The target is a cupin domain-containing protein from Rhodoligotrophos.

Target sequence: MGIITLDRHAPDSPKPEADRPGKVISGNPTNITWNFTEHEDGRLVSGMWESEVGKWEASFPEWEFCHIISGEVIITVGNKATTYRAGDAFVMEPGLVCTWEVTQKLLKHYVILAPKG

Starting binder sequence: DVEEAKEVFEEVKELARESRKKKEFFRRVEALKEKLGLIMKVRVKGNKLIMRLIKGGAHYFFQAKLSKETLQ

Predicted structure:
Amino acid sequence: MGIITLDRHAPDSPKPEADRPGKVISGNPTNITWNFTEHEDGRLVSGMWESEVGKWEASFPEWEFCHIISGEVIITVGNKATTYRAGDAFVMEPGLVCTWEVTQKLLKHYVILAPKG
Amino acid sequence: DVEEAKEVFEEVKELARESRKKKEFFRRVEALKEKLGLIMKVRVKGNKLIMRLIKGGAHYFFQAKLSKETLQ
Repeated sequence: MGIITLDRHAPDSPKPEADRPGKVISGNPTNITWNFTEHEDGRLVSGMWESEVGKWEASFPEWEFCHIISGEVIITVGNKATTYRAGDAFVMEPGLVCTWEVTQKLLKHYVILAPKG
Repeated sequence: DVEEAKEVFEEVKELARESRKKKEFFRRVEALKEKLGLIMKVRVKGNKLIMRLIKGGAHYFFQAKLSKETLQ
């Protein structure tokens, strides 16, 4: 009703959906998405995302808040690499182009807002 | 990537124009999802076509107005 719990193990959790990044550099990074909430006709979403170990070229057209629940990822923008681990949080601004390298199976919360059309 | 996602949305818009009813449209959308192996959610709300596509943790969001004759 007014609170939606992000618990991927709950019986009413969203159906997990698997995919892979399109520009894989190494590893076999299978991803799983649980998209829990939608607002603003789907412009604003929140959920959880999981990735196996791997490295890929990534681009992010939407604003995204990430909170790392477990695992480890190295994100490289240009020549600057930053490592994020459990408890870390960061924001990716729309238009970000980077490399993601998941070094330990990663789980995150996310909140994503689509840019206005 | 963004350009590939836009092409998928153009295809979805074409399916909306070609389909007589919402049931047929969503059946064709499901077939497209299976063909492309994509995570995507398509909704029709009033005269708005709305799509969210996900690939490798990246999200792509699209919307467009449909003519009043579309899917009526």

All structures and binding outcomes here are computational predictions, and none has been measured.

## Candidate 1

The binder's Lys45 was changed to Glu and Arg52 to Ala. Lys45, in a loop, had formed a salt bridge with target Asp41. Arg52, in strand 2, had hydrogen-bonded to the target backbone at Gly42 and Arg43, rested against Val45 and paired with Glu62.

The mutations were predicted to weaken binding greatly, leaving no reliable complex. Both remove positive charge from an acidic surface, a plausible cause.

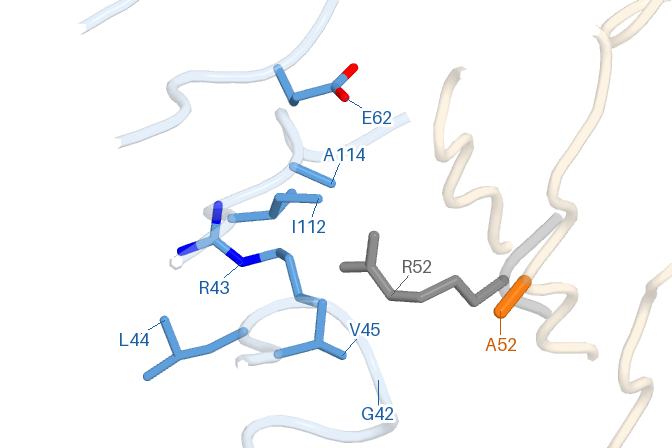
Arg52 to Ala near target Gly42, Arg43, Val45 and Glu62, with the old side chain gray, the new one orange and target residues blue. In every panel, a dashed line is a polar contact in that particular model; the text goes by what most predictions agree on, which may be fewer bonds.

## Candidate 2

Lys55 became Glu and Phe61 became Met. Lys55 had hydrogen-bonded to the backbone of target Arg20. Phe61, in strand 3, had lain against target Gly42, Arg43 and Ala114, its backbone bonding to Glu62.

This was predicted to be harmful. Met61 kept the packing, but both positions lost their hydrogen bonds. Flexible methionine may hold the strand less firmly than a ring, and Glu55 may be repelled by target Asp19.

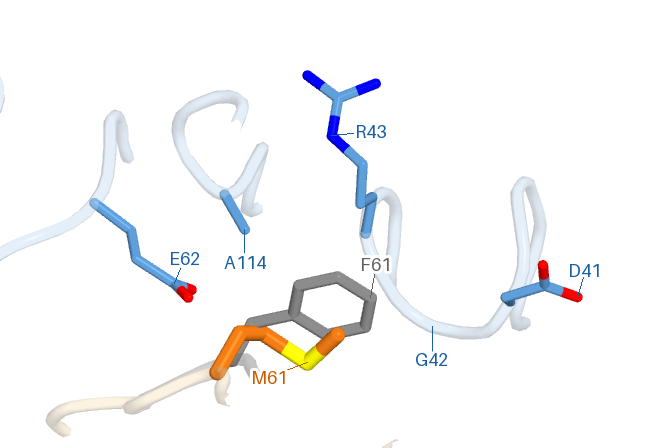
Phe61 to Met near target Gly42, Arg43, Glu62 and Ala114.

## Candidate 3

The binder's Ile39 became Leu, Arg43 became Gln and Ile54 became Met. Strand 1 had placed Ile39 against target Glu17 and Asp19 and paired Arg43 with target Glu38, while Ile54 only grazed target Asp19 and Thr33.

Weaker binding was predicted. Leu39 kept its contacts and Met54 reached target Thr33, but neutral Gln43 lost the salt bridge. Binder Arg52 took up Glu38 and lost its bonds to the target backbone, possibly a poor trade.

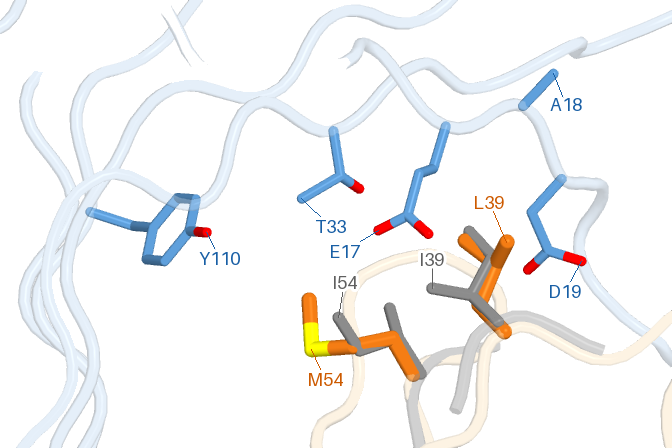
Ile39 to Leu and Ile54 to Met near target Glu17, Asp19 and Thr33.

## Candidate 4

Asp1 became Asn, Gly57 became Phe and Ala58 became Val. Asp1 had brushed target Lys23, and the loop residue Gly57 had skimmed target Asn31, Trp49, Phe60 and Glu64. Ala58 had sat against target Phe60.

The set was predicted to be very harmful, and no dependable pose emerged. The larger side chains at 57 and 58 may not fit so close to the target.

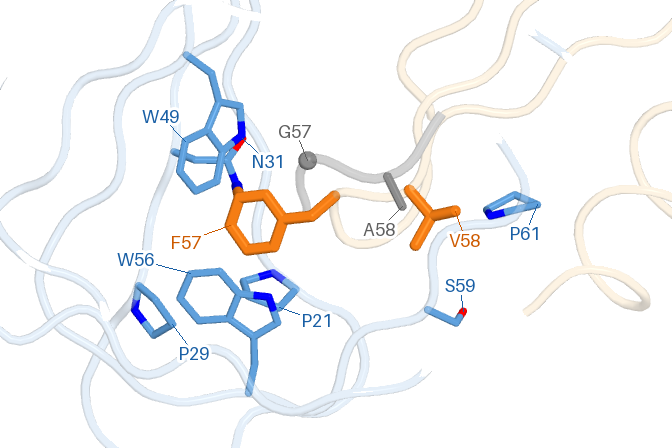
Gly57 to Phe and Ala58 to Val near target Asn31, Trp49, Trp56 and Pro61.

## Candidate 5

Lys45, the partner of target Asp41, became Pro. Tyr60, which lay against target Pro61, became Thr.

The pair was predicted to strengthen binding, and this candidate replaced the starting design as the parent sequence. Thr60 still met Pro61, Pro45 made no consistent contact, and binder Lys41 switched from target Glu38 to Glu17. These contacts do not explain the gain, though proline may stiffen the loop and threonine suits a strand.

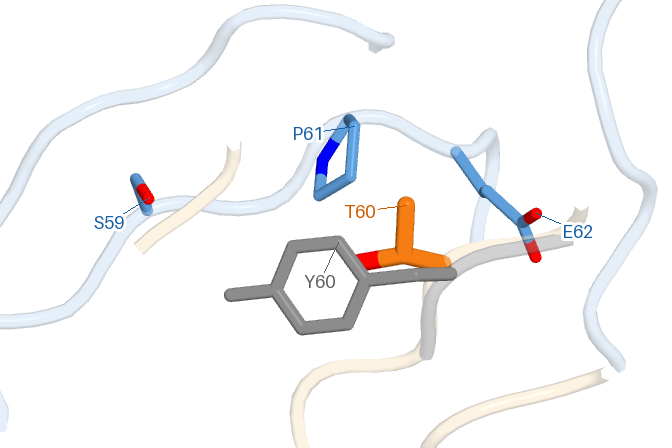
Tyr60 to Thr near target Ser59, Pro61 and Glu62.

## Candidate 6

The binder's Arg43 became Phe, Arg52 became Lys and Lys55 became Leu. The arginines had paired with target Glu38 and Glu62, respectively, and both Arg52 and Lys55 had bonded to the target backbone.

Binding was predicted to weaken sharply, with no trustworthy pose. Lysine keeps the charge at 52 but lacks arginine's broad hydrogen-bonding group, and the other replacements are nonpolar, so any of these losses could matter.

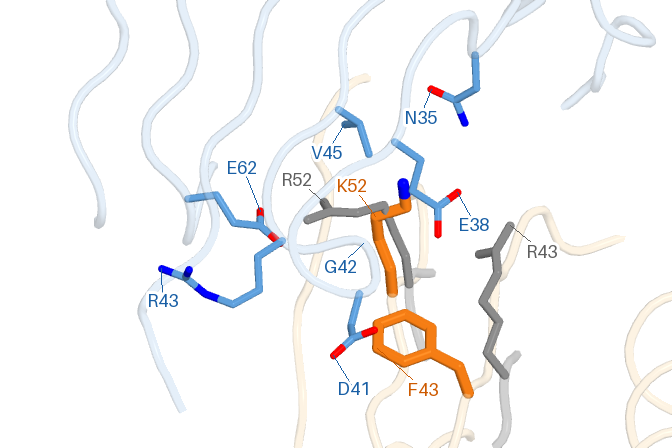
Arg52 to Lys and Arg43 to Phe near target Glu38, Gly42, Arg43 and Glu62.

## Candidate 7

Ile39, which rested on target Glu17 and Asp19, became Ser. Binder Arg43, paired with target Glu38, became Ile.

These mutations were predicted to be harmful. Ser39 hardly reached its neighbors, and Ile43 leaned on target Asp41. Binder Lys41 moved back from Glu17 to Glu38, which apparently did not offset the lost packing and charge.

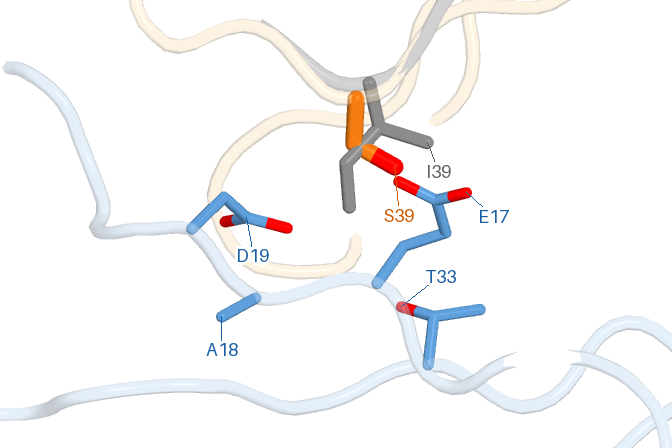
Ile39 to Ser near target Glu17, Ala18 and Asp19.

## Candidate 8

Lys48 became Gln, Arg52 became Lys and Phe61 became Leu. Lys48, in strand 2, had formed a salt bridge with target Asp41, while Arg52 and Phe61 both engaged target Gly42, Arg43 and Glu62.

A large loss of binding was predicted, and the binder could not be placed reliably. All three mutations alter contacts with the same stretch of target, so their effects may have compounded.

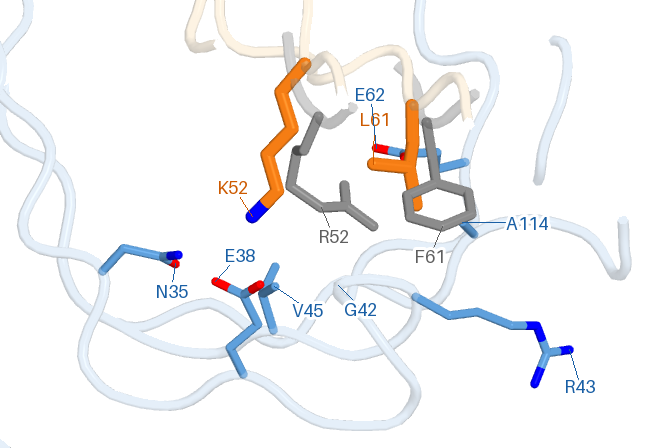
Arg52 to Lys and Phe61 to Leu near target Gly42, Arg43, Glu62 and Ala114.

## Candidate 9

Val2, in helix 1 against target Pro61, became Thr. Binder Arg43, the partner of target Glu38, became Lys.

The changes were predicted to be harmless but brought no gain, so the parent sequence stayed. Thr2 only grazed Pro61, while Lys43 preserved the salt bridge, suggesting that either positive side chain can serve here.

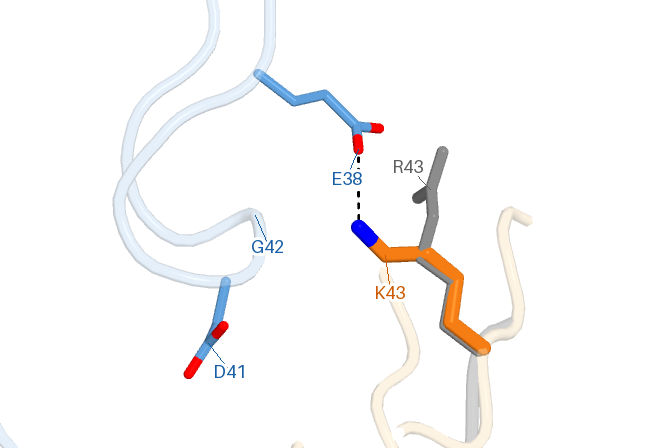
Arg43 to Lys near target Glu38, Asp41 and Gly42.

## Candidate 10

Gly56, a loop residue whose backbone bonded to target Asp19, became Arg. Phe61, lying across target Asp41, Gly42, Arg43 and Ala114, became Ala.

This was predicted to weaken binding severely, with no credible pose. Alanine gives up most of the ring's contact surface, and the loop may need glycine's small size or backbone freedom.

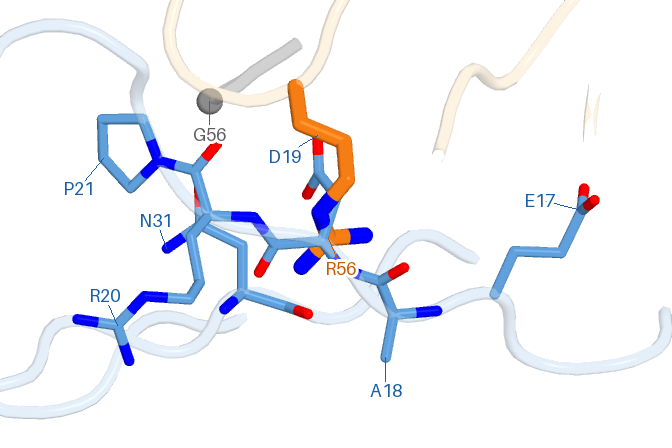
Gly56 to Arg, overlaid on the parent sequence's pose, near target Asp19, Arg20 and Pro21.

## Candidate 11

The binder's Arg43 became Lys, Gly57 became Tyr and His59 became Met. Arg43 had paired with target Glu38, Gly57 had lightly touched the surface around target Trp49, and His59, in strand 3, had rested on target Tyr110 and Ile112.

The combination was predicted to be very harmful and gave no reliable complex. Since Lys43 was tolerated in candidate 9, crowding at 57 or the loss of histidine is the likelier cause.

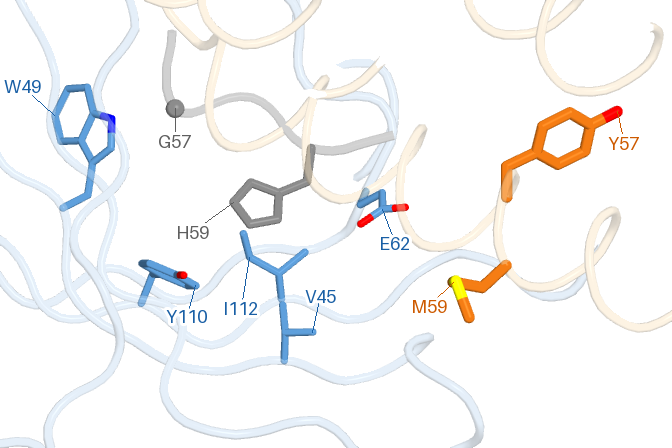
His59 to Met and Gly57 to Tyr, overlaid on the parent sequence's pose, near target Trp49, Tyr110 and Ile112.

## Candidate 12

The binder's Lys41 became Val, Arg43 became Ile and Arg52 became Lys. They had formed salt bridges with target Glu17, Glu38 and Glu62, respectively.

Much weaker binding was predicted, without a dependable pose. Stripping charge from strand 1 probably hurt. Every candidate lacking Arg52 had also lost its pose, although that residue was never mutated alone.

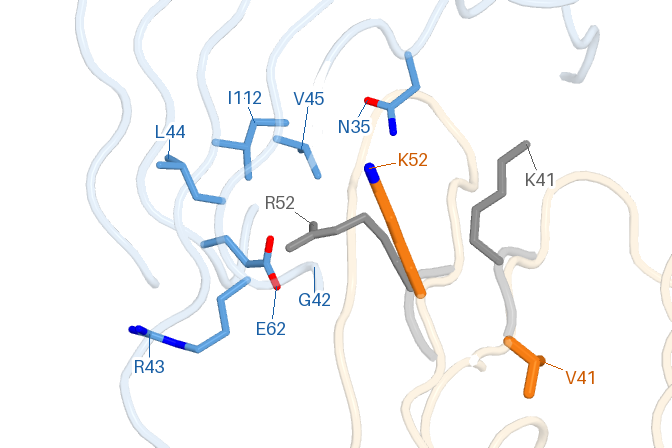
Arg52 to Lys and Lys41 to Val, overlaid on the parent sequence's pose, near target Gly42, Arg43, Val45 and Glu62.

## Candidate 13

Val2, against target Pro61, became Leu. Phe61, against target Asp41, Gly42, Arg43 and Ala114, became Tyr.

Predicted binding was essentially unchanged, and neither mutation was kept. Tyr61 retained the ring's contacts and added a hydrogen bond to the backbone of target Asp41, while Leu2 lost steady contact. The effects may have cancelled, or both may be small.

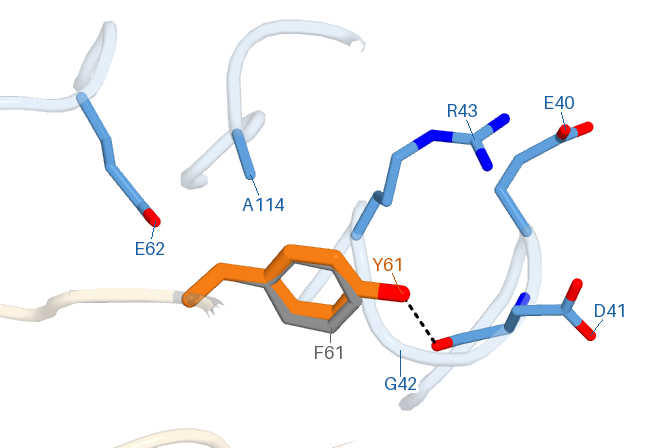
Phe61 to Tyr near target Asp41, Gly42, Arg43 and Ala114.

## Candidate 14

Lys48 became Arg, Phe61 became Tyr and Phe62 became Leu. Lys48 had paired with target Asp41 and Phe61 had covered the adjoining surface, while Phe62 made no lasting target contact.

Together they were predicted to be helpful, and this candidate became the parent sequence. Arg48 kept the salt bridge, Tyr61 bonded to the Asp41 backbone, and Leu62 stayed off the target. Binder Arg43 and Pro45 also settled against Asp41, while binder Lys41 returned to target Glu38 and Lys55 lost its bond to target Arg20. A closer fit around Asp41 may explain the gain, but no single mutation can be credited.

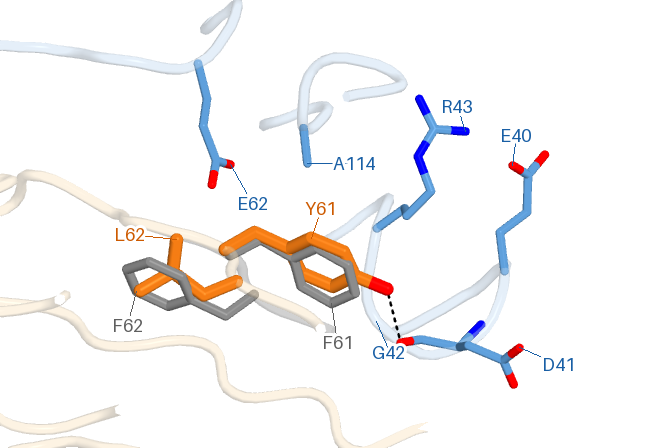
Phe61 to Tyr and Phe62 to Leu near target Asp41, Gly42, Arg43 and Glu62.

## Candidate 15

Gly56, bonded through its backbone to target Asp19, became Val. Tyr61, which packed against target Gly42, Arg43 and Ala114 and bonded to Asp41 and Glu62, became Gln.

The pair was predicted to weaken binding greatly, and no reliable pose remained. As in candidate 10, the loop glycine and the ring were lost together, so either could be responsible.

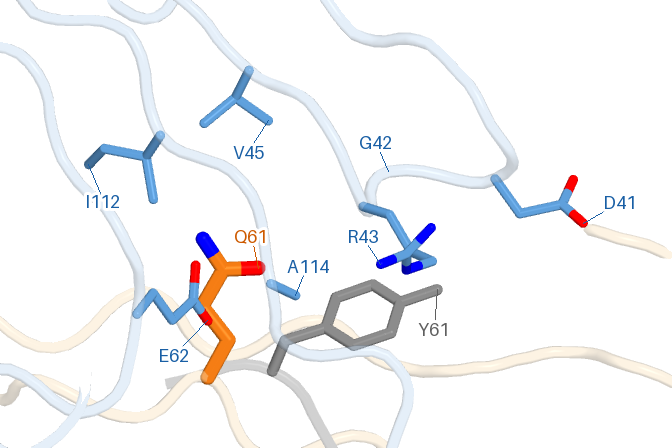
Tyr61 to Gln, overlaid on the parent sequence's pose, near target Asp41, Gly42, Arg43 and Ala114.

## Candidate 16

Ile50, in strand 2 against target Asp41, became Ala. His59, against target Tyr110 and Ile112, became Phe.

This was predicted to be very harmful. Ala50 scarcely reached Asp41, and Phe59 kept Ile112 but lost Tyr110. Alanine was probably too short, and this site may prefer histidine's compact, polar ring.

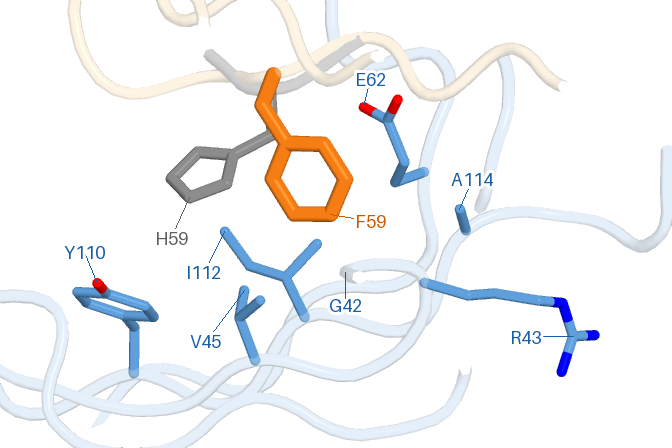
His59 to Phe near target Val45, Tyr110 and Ile112.

## The final design

Candidate 14 was the best design overall, with a confidently modelled interface. It carried Lys45 to Pro, Lys48 to Arg, Tyr60 to Thr, Phe61 to Tyr and Phe62 to Leu.

Final binder sequence: DVEEAKEVFEEVKELARESRKKKEFFRRVEALKEKLGLIMKVRVPGNRLIMRLIKGGAHTYLQAKLSKETLQ

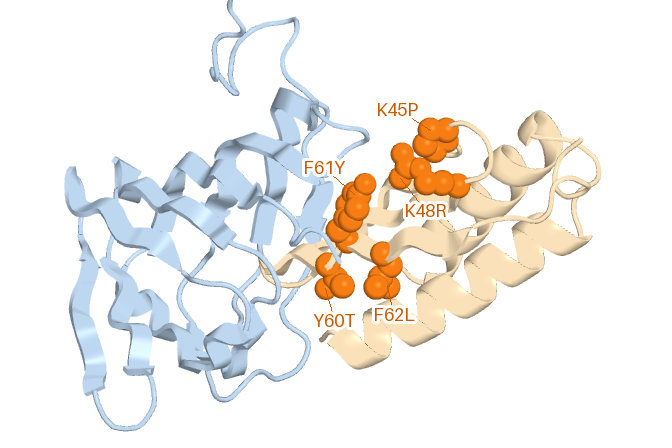
The final complex, with the target pale blue, the binder pale orange and side chains that differ from the start as orange spheres.

## What this target wants

The predictions favor a binder whose strands present positive charge to the target's acidic residues: Arg52 to Glu62 and the Gly42–Arg43 backbone, Arg48 to Asp41, and Lys41 with Arg or Lys at 43 to Glu38. They also favor an aromatic ring at binder position 61, where tyrosine can bond to the target's Asp41 backbone, and His59 against target Tyr110 and Ile112. Binder Ile39 and Ile50 supply packing, and Pro45 with Thr60 was favored as a pair.

The predictions argue against replacing binder Arg52, even with lysine, removing the ring at 61, shrinking 39 or 50, or enlarging Gly56, Gly57 and Ala58. Because mutations always came in groups, each of these preferences remains an inference.